# Nanobody Recognition of an MSP Domain: Lecture Notes on Interface Edits

The target is the MSP domain-containing protein from *Plectus sambesii*, and the binder is a nanobody.

Target sequence: MAFSNPVKITVVNRSDQQFNVLVNGTCEMLIKTKDEVKVFECTMGGSVVYKIEIVPFIGKPASIQIPKRYNEPMVIEVFGEADKDLKLNIS

Starting nanobody: QVQLVESGGGLVQAGGSLRLSCAASESISKIYAMGWFRQAPGPEREFVATINFRYDSTYYRNSVKGRFTISRDNAKNTVYLQMNNMKPEDTAVYYCAAVLLTGRRLADRKEYWGQGTQVTVSS

Every structure and every change in binding described here comes from a model's computed predictions, not from laboratory measurement.

## Trial 1: M34G and Y55E

Residues are numbered sequentially along each chain as shown. The starting nanobody is the first reference, meaning the best design so far. This trial edits two of its residues. Met34, in CDR1, makes slight contact with the target's Ile58. Tyr55, in CDR2, hydrogen-bonds to the target's Asn20 and Glu28 and packs against its Leu30 and Phe57.

The pair is predicted to destabilize the complex, so the reference stays as it is. Neither Gly34 nor Glu55 is placed with confidence in the model. Glu55 probably suits the site poorly, since it loses the aromatic ring and brings a negative charge towards the target's Glu28. The share owed to M34G remains unknown.

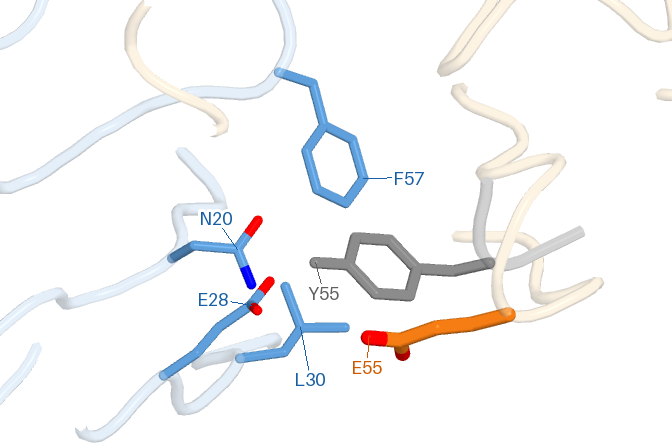
Close-up of Y55E, with the old side chain in gray, the new one in orange and the target's Asn20, Glu28, Leu30 and Phe57 in blue. These views use one predicted model apiece and draw its polar contacts as dashes; a bond that most other predictions lack is treated as absent in the text.

## Trial 2: G103S

Gly103 lies in CDR3 and has no lasting contact with the target in the reference. The edit adds a small polar side chain.

The predicted effect is negative, and the reference is unchanged. Ser103 has no reliable position in the model. With no contact at this residue to lose, the contacts do not explain the result.

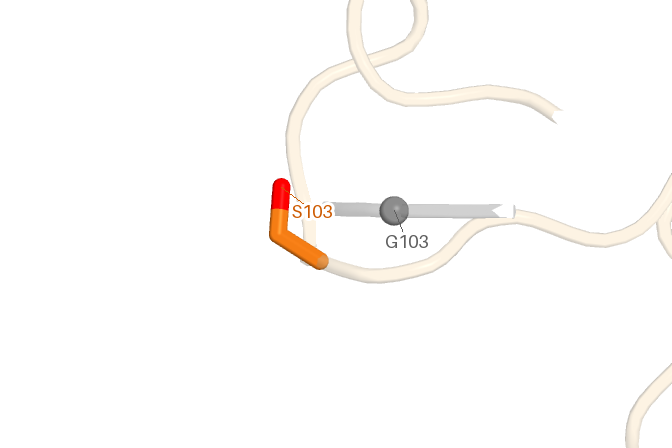
Close-up of G103S in CDR3, where no target residue is close enough to be drawn.

## Trial 3: Y55K and Y59L

Both edits fall in CDR2. Tyr55 has the contacts described in Trial 1. Tyr59 packs on the target's Gln18, Lys32 and Thr33.

Together the edits are predicted to destabilize the complex, and the reference is kept. The model is unsure where either new side chain sits. Lysine has no aromatic ring to set against Phe57, which may explain part of the loss, but the trial cannot separate position 55 from position 59.

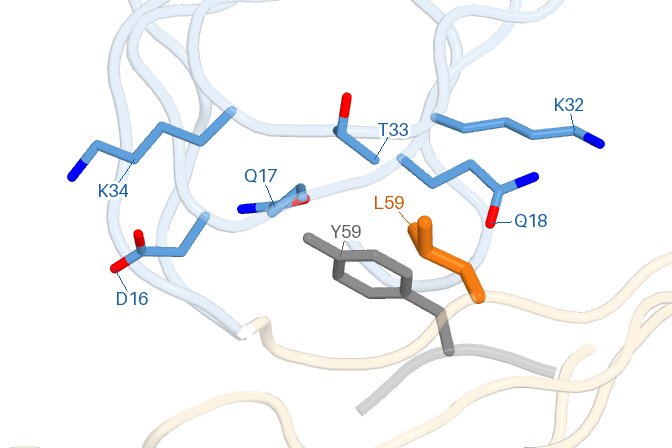
Close-up of Y59L, with the target's Asp16, Gln17, Gln18, Lys32, Thr33 and Lys34.

## Trial 4: Y32F and A107T

Tyr32, in CDR1, hydrogen-bonds to the target's Asn20 and packs on Phe57. Ala107, in CDR3, only grazes the target's Glu53 and Val55. The first edit removes a hydroxyl; the second adds a slightly larger side chain.

This pair is predicted to stabilize the complex, and the design carrying Phe32 and Thr107 becomes the new reference. Phe32 gives up the bond to Asn20 but still packs on Phe57, while Thr107 now packs on Val55. Elsewhere, the binder's Tyr59 loses its packing on Lys32. The larger side chain at 107 may help by covering more of Val55, though the two edits were not tested apart.

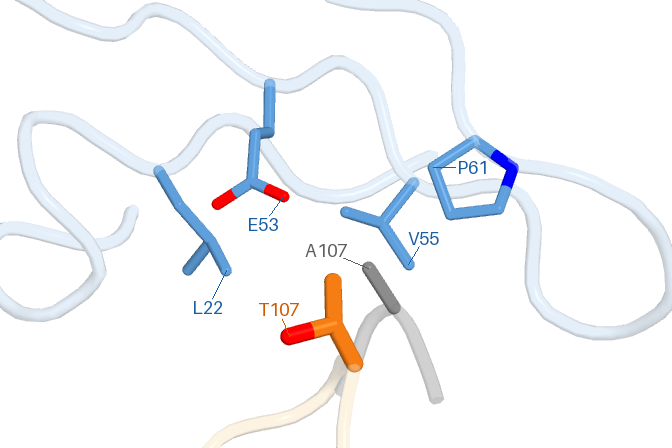
Close-up of A107T, with the target's Leu22, Glu53, Val55 and Pro61.

## Trial 5: F32Y and T107S

This trial returns position 32 to tyrosine and puts serine at 107. In the reference, Phe32 packs on the target's Phe57 and Thr107 packs on its Val55.

The predicted effect is negative, so Phe32 and Thr107 stay. Tyr32 regains its hydrogen bond to Asn20 and keeps Phe57, while Ser107 exchanges its packing on Val55 for a hydrogen bond to Glu53. Serine lacks threonine's methyl group, which plausibly leaves it less suited to nonpolar Val55. Two new hydrogen bonds do not guarantee a better prediction.

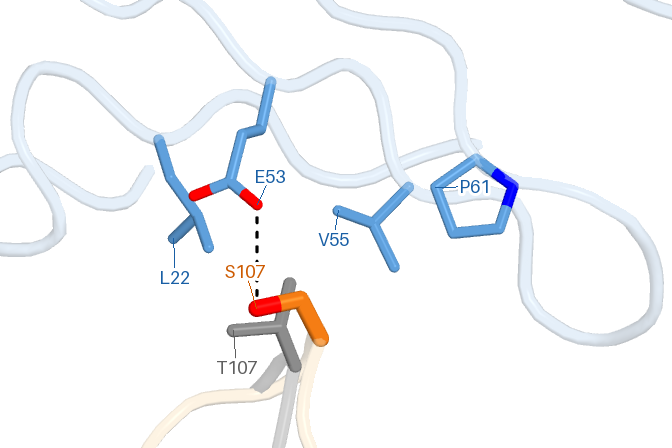
Close-up of T107S, with the target's Leu22, Glu53, Val55 and Pro61.

## Trial 6: R104D and E111T

Both residues are in CDR3. Arg104 has no lasting target contact. The side chain of Glu111 hydrogen-bonds to the backbone of the target's Gly59.

The double edit is predicted to destabilize the complex, and the reference stands. Asp104 is as free of contacts as Arg104 was, and Thr111 has none that last. Nearby, Thr50 gains packing on Ile58 and Arg109 gains a hydrogen bond to the backbone of Gly59, while Ala97 loses its packing on Ile58. Threonine is shorter than glutamate and uncharged, a likely reason for the lost bond, but the charge reversal at 104 could also contribute.

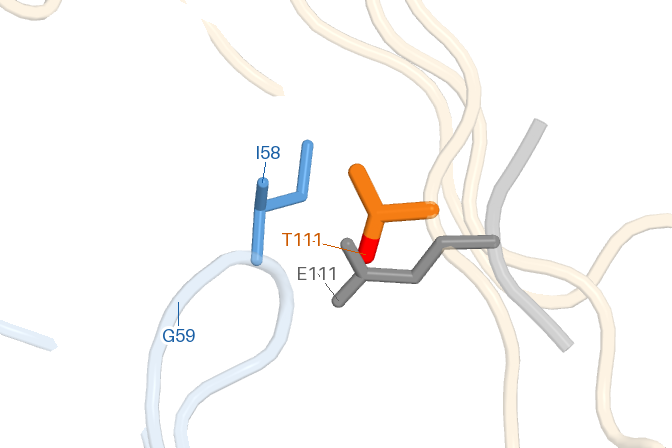
Close-up of E111T, with the target's Ile58 and Gly59.

## Trial 7: F32Y and G35N

Tyrosine is tried again at position 32, this time with asparagine at 35, also in CDR1. Phe32 packs on the target's Phe57, and Gly35 lightly touches Ile58.

For this combination the predicted effect is again negative, and the reference does not change. Tyr32 recovers the hydrogen bond to Asn20, but its packing on Phe57 is no longer seen. Asn35 packs on Ile58, Arg109 gains a hydrogen bond to the backbone of Gly59, and Ala97 loses Ile58. The lost aromatic packing may outweigh the gains, although G35N could be equally responsible.

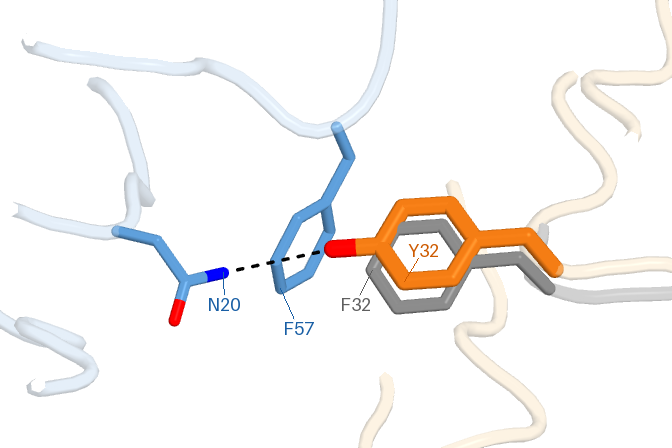
Close-up of F32Y, with the target's Asn20 and Phe57.

## Trial 8: Y55S

Here Tyr55 is edited alone. In the reference it hydrogen-bonds to the target's Asn20 and packs on Asn20, Leu30 and Phe57.

The edit is predicted to destabilize the complex strongly, and Tyr55 is retained. The model cannot settle Ser55 at the interface. Serine keeps a hydroxyl but loses the large aromatic ring, which is probably what the nonpolar surface of Leu30 and Phe57 calls for. With no companion edit, the predicted loss belongs to this position.

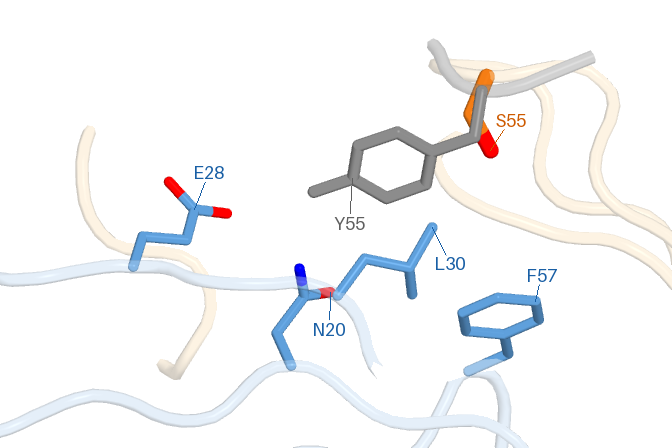
Close-up of Y55S, with the target's Asn20, Glu28, Leu30 and Phe57.

## Trial 9: T50S and E111L

Thr50, in CDR2, packs on the target's Phe57. Glu111 hydrogen-bonds through its side chain to the backbone of Gly59.

The predicted effect is strongly negative, and neither edit is carried forward. Both new side chains lack a trustworthy placement. Leucine cannot form a side-chain hydrogen bond, so it cannot replace what Glu111 does at Gly59. How much T50S adds to the loss is not known.

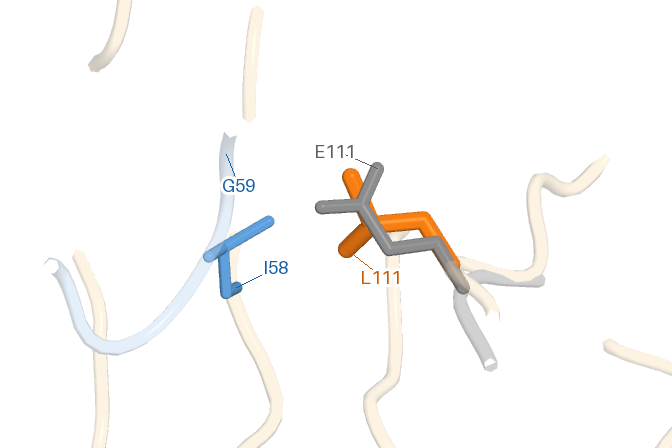
Close-up of E111L, with the variant laid onto the earlier design's pose and the target's Ile58 and Gly59 drawn.

## Trial 10: N52D and Y59L

Both edits are in CDR2. Asn52 packs on the target's Phe57. Tyr59 now hydrogen-bonds to the backbone of Asp16 and packs on Asp16, Gln17 and Gln18.

Together they are predicted to destabilize the complex by a large margin, leaving the reference in place. Confidence is lost in the positions of both Asp52 and Leu59. A charged aspartate is a doubtful partner for the aromatic Phe57, but the result cannot be assigned to either edit.

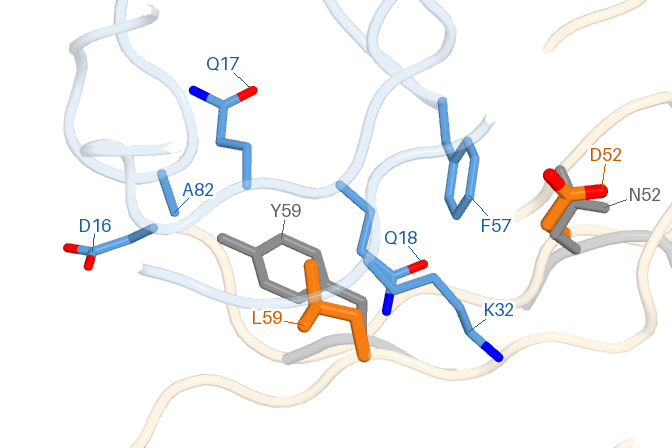
Close-up of Y59L and N52D, with the target's Asp16, Gln17, Gln18, Lys32, Phe57 and Ala82.

## Trial 11: E111D

This edit tests Glu111 by itself. Aspartate keeps the negative charge on a shorter side chain, at the position that hydrogen-bonds to the backbone of Gly59.

The complex is predicted to be destabilized, and Glu111 remains. Asp111 makes only marginal contact with Gly59, and the hydrogen bond is gone. Charge alone therefore seems insufficient; the likely shortfall is length.

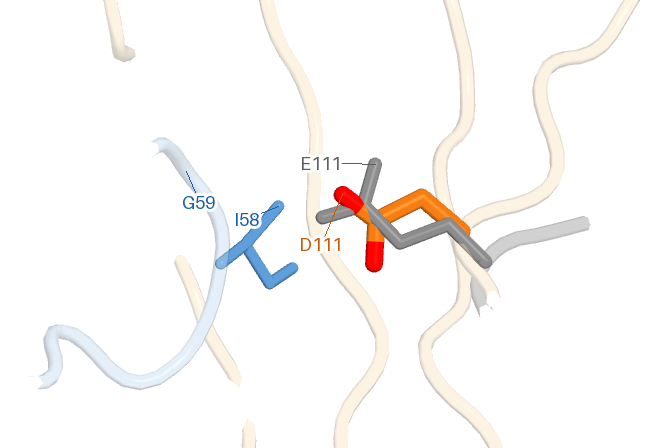
Close-up of E111D, with the target's Ile58 and Gly59.

## Trial 12: N52I and Y55L

In CDR2, Asn52 packs on the target's Phe57, while Tyr55 hydrogen-bonds to Asn20 and packs on Asn20, Leu30 and Phe57. Both edits introduce nonpolar, non-aromatic side chains.

The predicted effect is negative and large, so the reference holds. Neither Ile52 nor Leu55 is modelled with confidence. Leucine is greasy enough for Leu30 and Phe57 but has neither an aromatic ring nor a hydroxyl, which may be why it fails to stand in for tyrosine. The part played by N52I is unresolved.

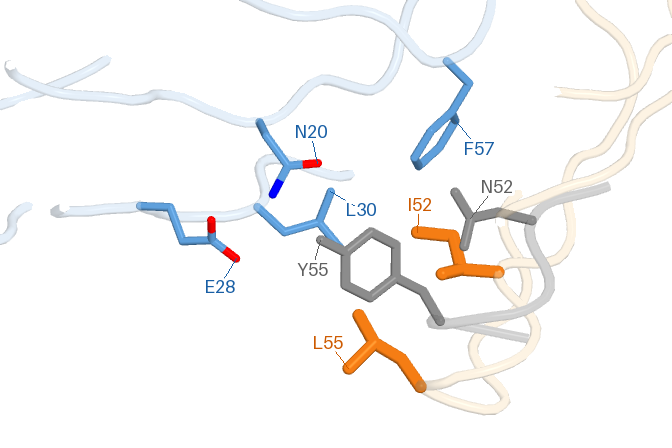
Close-up of Y55L and N52I, with the target's Asn20, Glu28, Leu30 and Phe57.

## Trial 13: S57T and L106V

Ser57, in CDR2, lightly touches the target's Gln18, Lys32 and Phe57. Leu106, in CDR3, packs on Asn20, Leu22 and Glu28. Each edit is a modest change in size that preserves the residue's general character.

The pair is predicted to stabilize the complex, and Thr57 and Val106 join the reference. Thr57 hydrogen-bonds to Gln18, and Val106 keeps its earlier partners while adding Val55. The backbone of Thr58 also bonds to Gln18, and Arg109 gains a hydrogen bond to the backbone of Gly59. A compact nonpolar valine plausibly suits Leu22 and Val55, but the credit is shared with S57T.

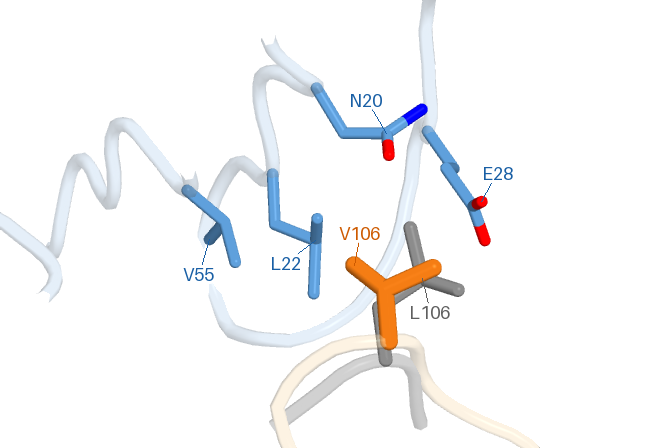
Close-up of L106V, with the target's Asn20, Leu22, Glu28 and Val55.

## Trial 14: R105N and R109Y

These CDR3 arginines both reach the target's backbone. Arg105 hydrogen-bonds to that of Gly25 and packs on the same residue; Arg109 hydrogen-bonds to those of Pro56, Phe57 and Gly59.

Replacing both is predicted to destabilize the complex strongly, and both arginines stay. The model offers no dependable position for Asn105 or Tyr109. Each edit removes a long, positively charged side chain, which probably costs some of these polar contacts. Which arginine matters more cannot be told.

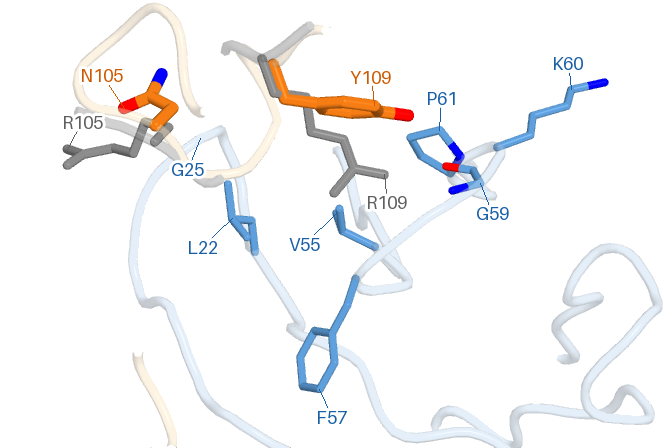
Close-up of R109Y and R105N, with the variant laid onto the earlier design's pose and the target's Leu22, Gly25, Val55, Phe57, Gly59, Lys60 and Pro61 drawn.

## Trial 15: F32M and M34Y

In CDR1, Phe32 packs on the target's Phe57 and Met34 lightly touches Ile58. The edits move the aromatic side chain from 32 to 34.

The predicted effect is strongly negative, and the reference is unchanged. Met32 has only slight contact with Phe57, and Tyr34 touches Ile58 no more firmly than Met34 did. The hydrogen bonds from Thr57 and the Thr58 backbone to Gln18 also disappear. Losing the aromatic ring opposite Phe57 is a reasonable suspect, though M34Y may share the blame.

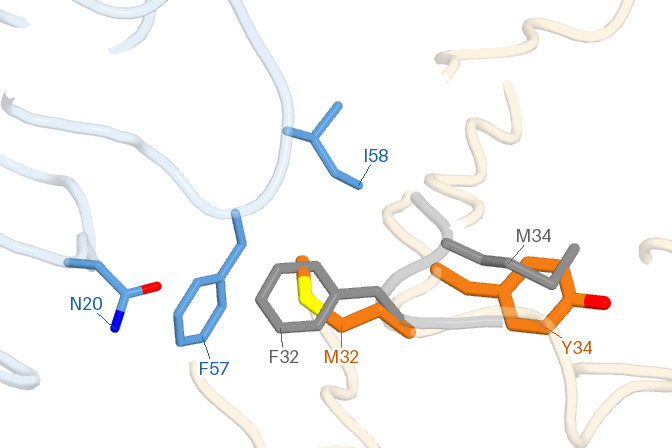
Close-up of F32M and M34Y, with the target's Asn20, Phe57 and Ile58.

## Trial 16: Y55H and V106Y

Tyr55 hydrogen-bonds to the target's Asn20 and Glu28 and packs on Asn20, Leu30 and Phe57. Val106 packs on Asn20, Leu22, Glu28 and Val55.

This pair is predicted to destabilize the complex greatly, and neither edit is kept. His55 and Tyr106 both lack a confident placement. Tyrosine is much bulkier than valine and may not fit at 106, while histidine has a smaller ring than the tyrosine it replaces. The two effects cannot be separated.

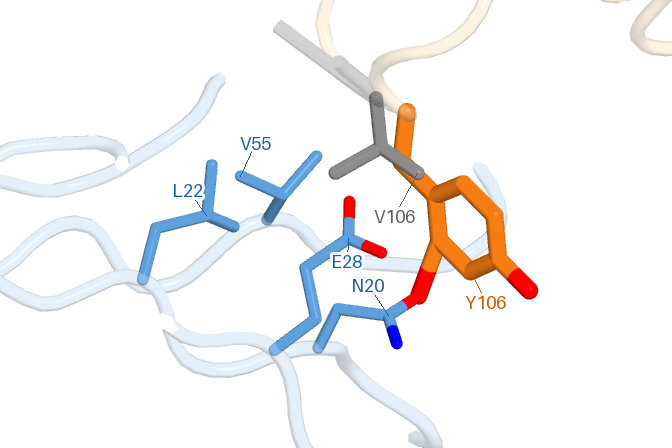
Close-up of V106Y, with the target's Asn20, Leu22, Glu28 and Val55.

## Trial 17: Y59S

Tyr59 is now edited alone. In the reference it packs on the target's Gln17, Gln18 and Phe57. Serine is far smaller and has no ring.

The edit is predicted to stabilize the complex, and Ser59 enters the reference. Ser59 itself packs only on Gln18. Elsewhere, Ala33 packs on Phe57, Phe37 packs on Lys84, and the backbone of Arg45 hydrogen-bonds to that of Lys84. The smaller side chain may let neighboring parts of the binder settle closer, but this is an inference from the new contacts.

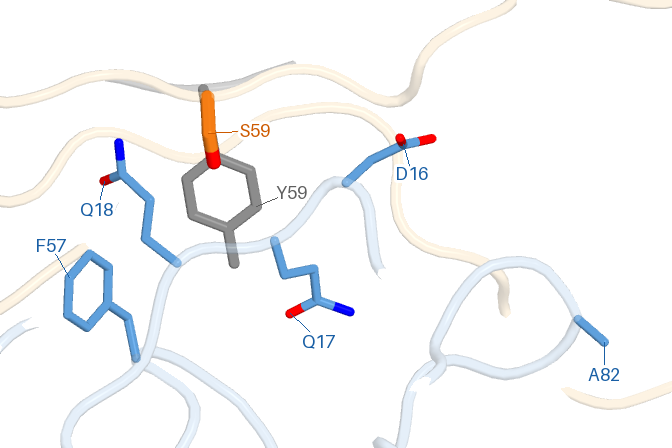
Close-up of Y59S, with the target's Asp16, Gln17, Gln18, Phe57 and Ala82.

## The Final Design

The design from Trial 17 is the overall best. It carries Y32F, S57T, Y59S, L106V and A107T, and is predicted to form a far more stable complex than the starting nanobody.

Final nanobody: QVQLVESGGGLVQAGGSLRLSCAASESISKIFAMGWFRQAPGPEREFVATINFRYDTTSYRNSVKGRFTISRDNAKNTVYLQMNNMKPEDTAVYYCAAVLLTGRRVTDRKEYWGQGTQVTVSS

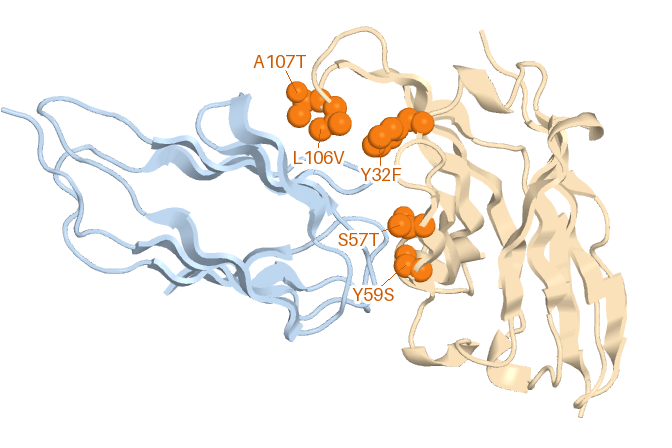
The whole final complex, with the target in pale blue, the binder in pale orange and the side chains that differ from the start as orange spheres.

## What This Target Wants from a Binder

The predictions favor an aromatic anchor in CDR2. Binder Tyr55 meets the target's Asn20, Glu28, Leu30 and Phe57, combining a ring with hydrogen bonding. Serine alone is strongly unfavorable there, and glutamate, lysine, leucine and histidine all appear in losing pairs. Phenylalanine at binder position 32 also looks suitable against Phe57, although no trial isolates it.

In CDR3, binder position 111 favors glutamate, long enough to reach the backbone of Gly59. Aspartate alone does worse, and the pairs containing threonine or leucine also lose. Keeping Arg105 and Arg109 is prudent, since replacing both is strongly unfavorable, but their separate contributions are unknown. Small, partly nonpolar side chains seem to suit positions 106 and 107, near the target's Val55: valine and threonine arrive in winning pairs, while tyrosine at 106 and serine at 107 appear in losing ones.

Along the CDR2 edge facing Gln18, threonine at 57 and serine at 59 are favored, with position 57 tested only alongside another edit. Serine at 59 is a reminder that a smaller side chain with fewer contacts of its own can still accompany a better predicted interface. Asn52 is best left alone until it is tested singly, because both of its replacements came in strongly unfavorable pairs.

Above all, the predictions warn against giving up the Tyr55 ring, shortening Glu111, or judging an edit by its hydrogen bonds alone. Residues without target contacts deserve care too, as the unexplained loss with G103S shows.